Engineer: This site on an ABM domain-containing protein from Bacteroidales mixes hydrophobic side chains with charges of both signs. How does a minibinder cover the former while accommodating the latter?

The target is MTRIISSIALLSVLLSCGTGEAKRPGMCAKEPMAPDGIVRLSKIEVYPQYLDEYVKHAAEVGEVSLRTEPGVLTMYAVQEREAPCRITILETYASRAAYDRHIDSEHFRKYKQETLHMIESLELSDQLPLNPANRIDNFMQ

The starting binder is DDWEAEVKKAFGAVVPTGDPELILKAFKKLVEFIMDLFPDEREQWKAFKKLKKILKDVIEEVQS

Here is the predicted structure of the unmutated complex.
Amino acid sequence: MTRIISSIALLSVLLSCGTGEAKRPGMCAKEPMAPDGIVRLSKIEVYPQYLDEYVKHAAEVGEVSLRTEPGVLTMYAVQEREAPCRITILETYASRAAYDRHIDSEHFRKYKQETLHMIESLELSDQLPLNPANRIDNFMQ
Amino acid sequence: DDWEAEVKKAFGAVVPTGDPELILKAFKKLVEFIMDLFPDEREQWKAFKKLKKILKDVIEEVQS
């Protein structure tokens, strides 16, 4: 009879299940990627005096988009470590219709109204995934 | 189209006041106007660059 092994195995499972999981609000359910879905890099250069304010706006619009729009699959913003005013955002929209809804949203329009004067340059570059089976799922904690 | 003339007229009304809050408010309202005209983001960005240039030109005219 393996009584000691059964007790240790149960304890190990409970410890594993209880570690590393954070209690965060979930995101909305996400639409599947359609054939007319969009993968894009947005390359943004921000004036240095606006960088801190811009980052707050970019973080807010990204979070609202990910949590509330089923068609926004990825919105992942990074800045270059050696040139922090150079920002790149990886964006994935489930369909053209999902993208159209996003750019009509109140949070997107507010973002543009509040940040346009902060932005020196913008480049929108459509992308083709090298492996479509390897989809990036964005999670907000 | 006449949207650039509308922008120049709007800035022409506020830039001479020298009030940066009024100018910024007009700028933000014109950004919304442009977003309504151009649903495509690339066309919007082209229009936004023109908006900024028109503002710069109106400021230079007022200061000359």

Analyst: Every structure and binding effect we discuss is computed, not measured. Each step is compared with the working design, the best so far.

Engineer: What does E to F at position 41, in binder helix 3, do?

Analyst: Predicted affinity is far lower. The glutamate forms salt bridges with target R40 and K112 and a hydrogen bond with Y99. Phenylalanine can supply neither, and the variant has no reliable binding geometry.

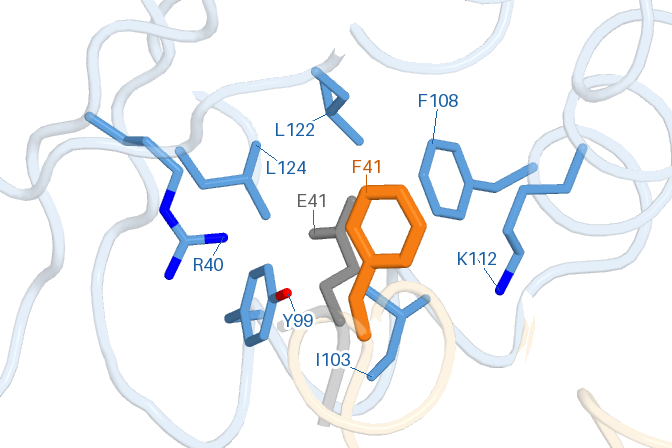
E to F at position 41 near target R40, Y99 and K112, with the old side chain gray, the new orange and target residues blue. These views use one predicted model apiece and draw its polar contacts as dashes; the discussion ignores those that don't recur across predictions.

Engineer: And F to P at position 48, in the same helix?

Analyst: The calculation strongly disfavors it. The ring rests against target L116, whereas the proline variant cannot be placed with confidence. Proline probably disrupts the helix too.

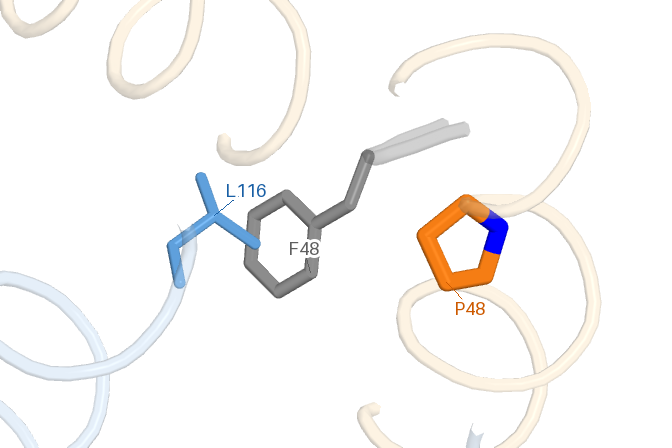
F to P at position 48, with target L116.

Engineer: M to E at position 35, in helix 2?

Analyst: Binding is much less likely, by the model. Methionine lies against target R109 and K112, plausibly using their hydrocarbon stems. With glutamate, no dependable arrangement emerges.

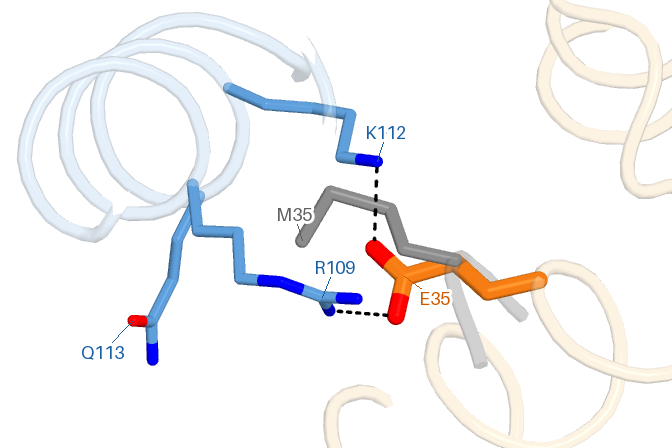
M to E at position 35, with target R109, K112 and Q113.

Engineer: F to G at position 27, also in helix 2?

Analyst: It is predicted to be harmless, but brings no gain and is not kept. Packing against target L116 and H117 disappears, so the contacts don't explain this tolerance.

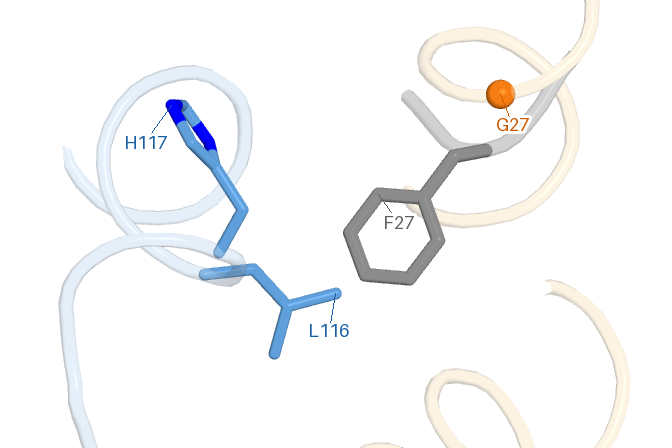
F to G at position 27, with target L116 and H117.

Engineer: L to M at position 51, in helix 3?

Analyst: Predicted affinity is higher, and M51 joins the working design. Both side chains only graze target L116. Binder W45 gains contact with target E120, so the benefit may be indirect.

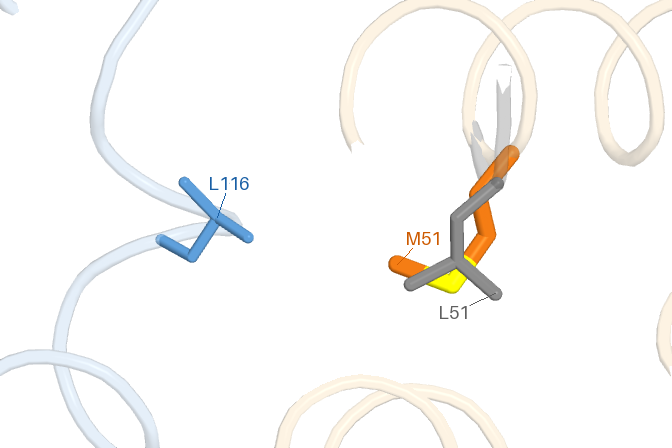
L to M at position 51, with target L116.

Engineer: What about K to R at position 28, E to D at position 41 and R to K at position 42 together?

Analyst: They are predicted to destabilize the complex greatly, despite preserving every charge. Binder position 28 loses its backbone hydrogen bond to target Q113 and salt bridge to E114. The shorter aspartate keeps its polar partners but loses target I103, F108 and L124. Lysine gives up binder R42's bonds to target D126 and the L124 backbone. No mutation can be blamed alone.

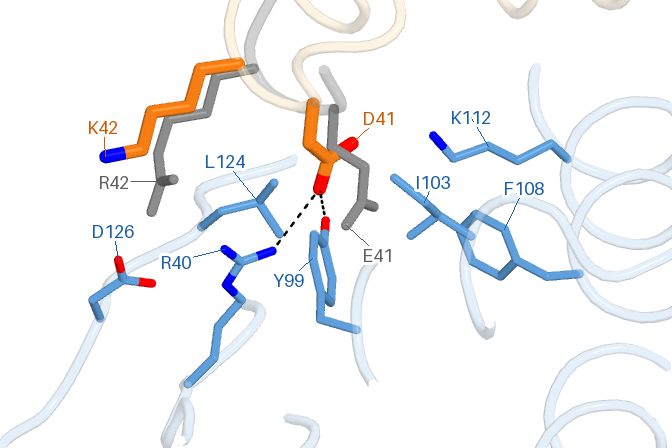
E to D at position 41 and R to K at position 42, with target R40, Y99, L124 and D126.

Engineer: V to D at position 31, in helix 2?

Analyst: It is predicted to be harmful. Valine contacts target Q113 and L116, while aspartate retains only L116, and binder F27 and K28 lose contacts too. A charge probably sits poorly beside that leucine.

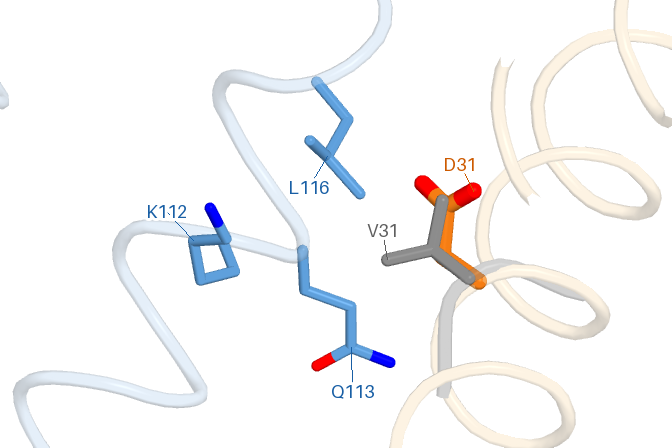
V to D at position 31, with target K112, Q113 and L116.

Engineer: A to K at position 5, in helix 1?

Analyst: The calculation favors it, so K5 carries forward. Neither residue consistently meets the target, leaving the gain unexplained by contacts.

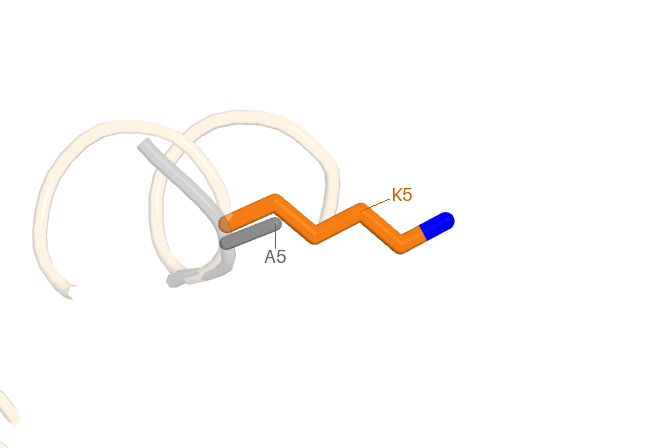
A to K at position 5, with no target residue close enough to draw.

Engineer: How about E to T at position 32, P to K at position 39 and W to N at position 45 in one step?

Analyst: This variant is more likely to bind, by the model, and becomes the working design. In helix 2, threonine hydrogen-bonds to target Q113, which glutamate only skims. Loop position 39 brushes target I103 either way. In helix 3, asparagine surrenders tryptophan's broad packing against target L116 and I119 through L122. Their separate effects are unknown.

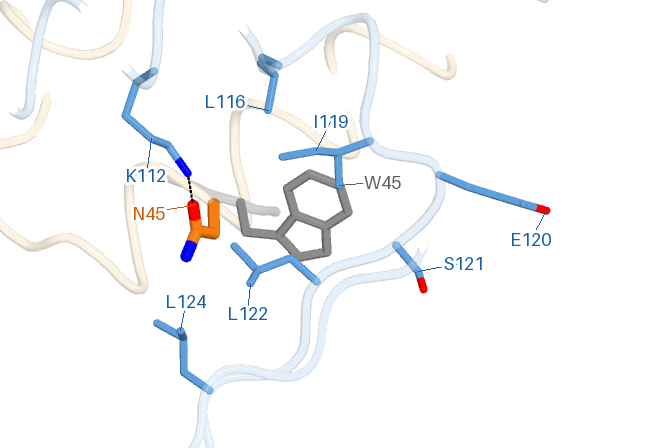
W to N at position 45, with target L116, I119 and L122.

Engineer: On this background, what does M to E at position 35 do?

Analyst: Predicted affinity falls sharply. Methionine's packing against target R109 and K112 dwindles to glancing contact, and glutamate forms no salt bridge with either. A nonpolar chain seems to suit this spot better than an opposite charge.

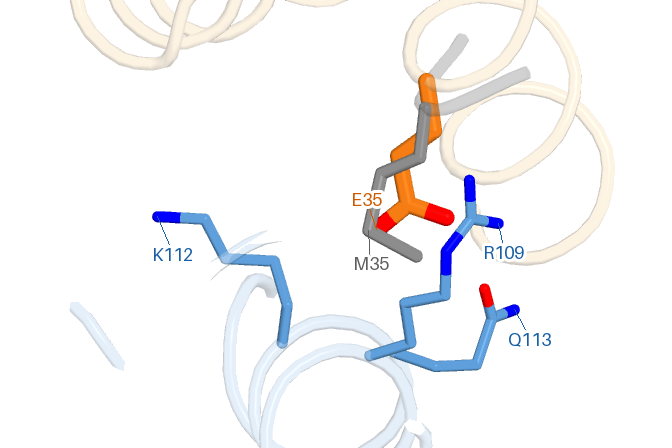
M to E at position 35, beside target R109, K112 and Q113.

Engineer: R to H at position 42, in helix 3?

Analyst: Predicted affinity is about unchanged, and arginine stays. Histidine still lies against target L124 but loses the bond to its backbone, and a hydrogen bond replaces the salt bridge to target D126. A new bond from binder N45 to the target's L122 backbone may compensate.

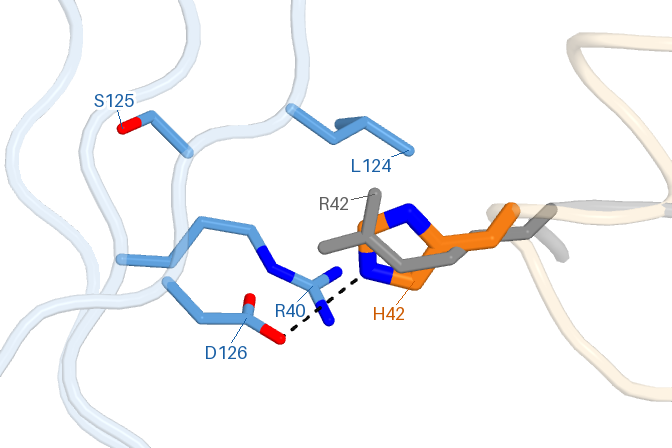
R to H at position 42, with target L124 and D126.

Engineer: And E to F at position 41 in the current working design?

Analyst: It is predicted to be very harmful. The ring touches target Y99 but loses the hydrogen bond to it, the R40 salt bridge, and packing with I103 and L124. Binder R42 also loses its bond to the target backbone.

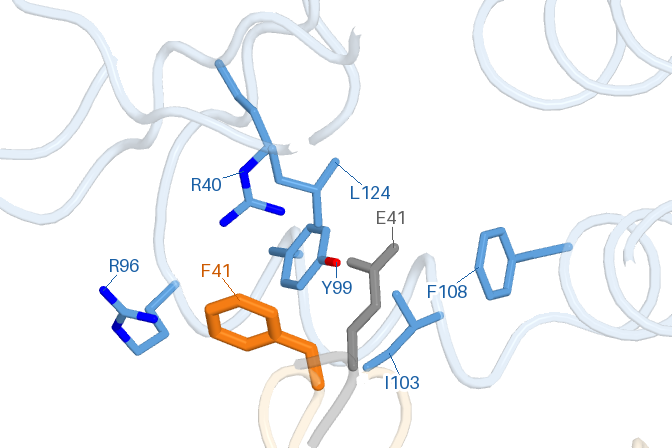
E to F at position 41, with target R40, Y99, I103 and L124.

Engineer: F to I at position 27?

Analyst: The calculation disfavors it. Isoleucine loses the ring's contacts with target L116 and H117. Glycine loses them without penalty on the earlier background, so lost packing alone is an incomplete explanation.

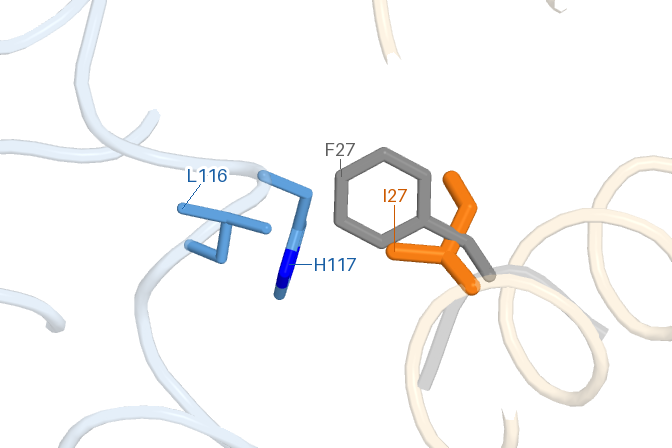
F to I at position 27, with target L116 and H117.

Engineer: What about combining L to F at position 24, R to M at position 42 and F to A at position 48?

Analyst: By the model, binding becomes far less likely. Position 24, in helix 2, still meets target H117. Methionine lies along target L124 through D126 without arginine's polar bonds, and alanine keeps target L116 but loses K112. Binder K28 loses its salt bridge, and E41's contacts rearrange. The individual costs cannot be separated.

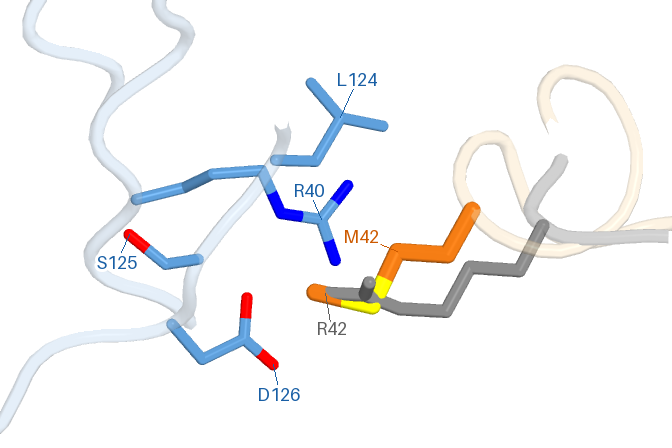
R to M at position 42, with target L124, S125 and D126.

Engineer: N to I at position 45?

Analyst: The calculation is essentially indifferent, so asparagine remains. Isoleucine settles against target L122 and L124, which asparagine hardly reaches, yet the added packing brings no evident benefit.

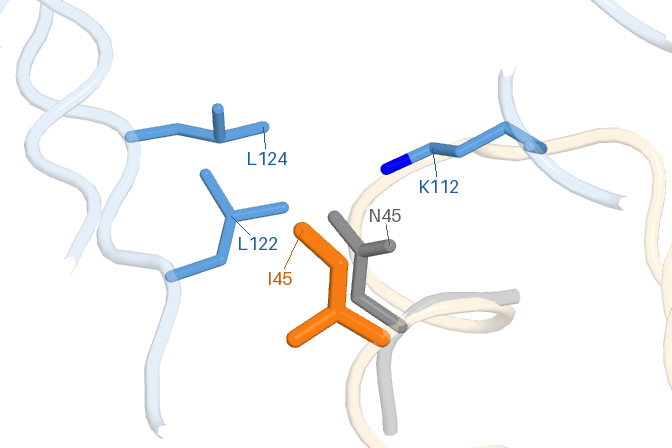
N to I at position 45, with target K112, L122 and L124.

Engineer: E to R at position 41?

Analyst: That is predicted to destabilize the complex severely. Arginine contacts target Y99, F108 and L124, but forfeits the R40 salt bridge and Y99 hydrogen bond. Its positive charge also approaches target K112, probably causing repulsion.

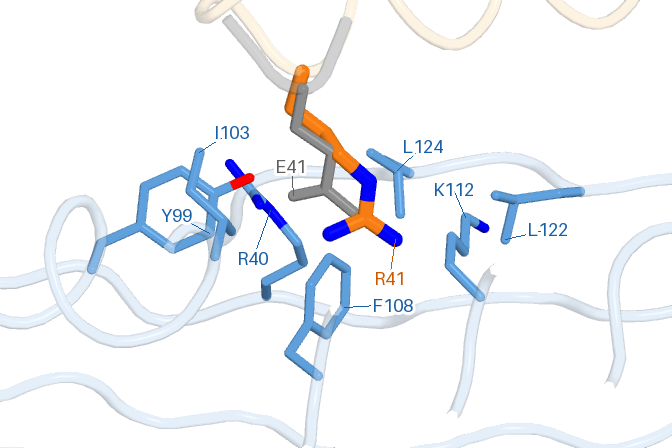
E to R at position 41, with target R40, Y99 and K112.

Engineer: Which design ranks highest overall?

Analyst: The one carrying K5, T32, K39, N45 and M51, whose predicted affinity is far higher than the start's, with a confidently modelled interface.

Its sequence is DDWEKEVKKAFGAVVPTGDPELILKAFKKLVTFIMDLFKDEREQNKAFKKMKKILKDVIEEVQS

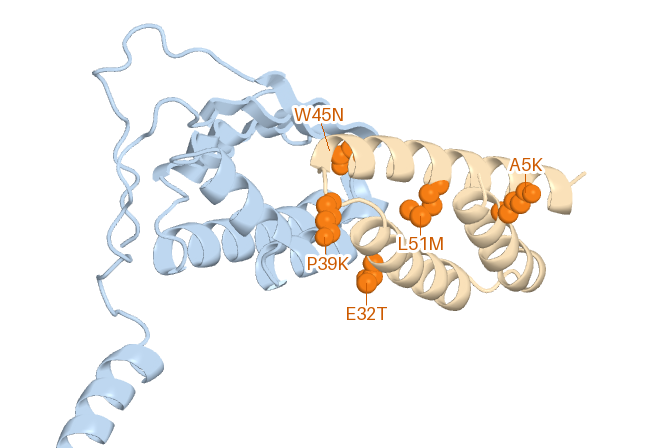
The whole final complex, target pale blue and binder pale orange, with side chains that differ from the start as orange spheres.

Engineer: So what does this target want from a binder?

Analyst: The predictions most clearly favor glutamate at binder position 41, reaching target R40 and Y99, and nonpolar methionine at 35, against target R109 and K112. Position 42 appears to want a polar partner for target D126, either arginine or histidine. Hydrophobic binder residues F27, V31 and F48 gather around target L116, although 27 tolerates glycine in the starting design. Around them, binder K28, T32 and D36 pair with target E114, Q113 and R109 respectively, while binder K52 bonds to the target backbone. Position 45 seems not to need a large ring.

The calculations disfavor phenylalanine or arginine at 41, acids at 31 or 35, isoleucine at 27 and proline at 48. They also suggest that preserving charge is not enough when side-chain length and shape change.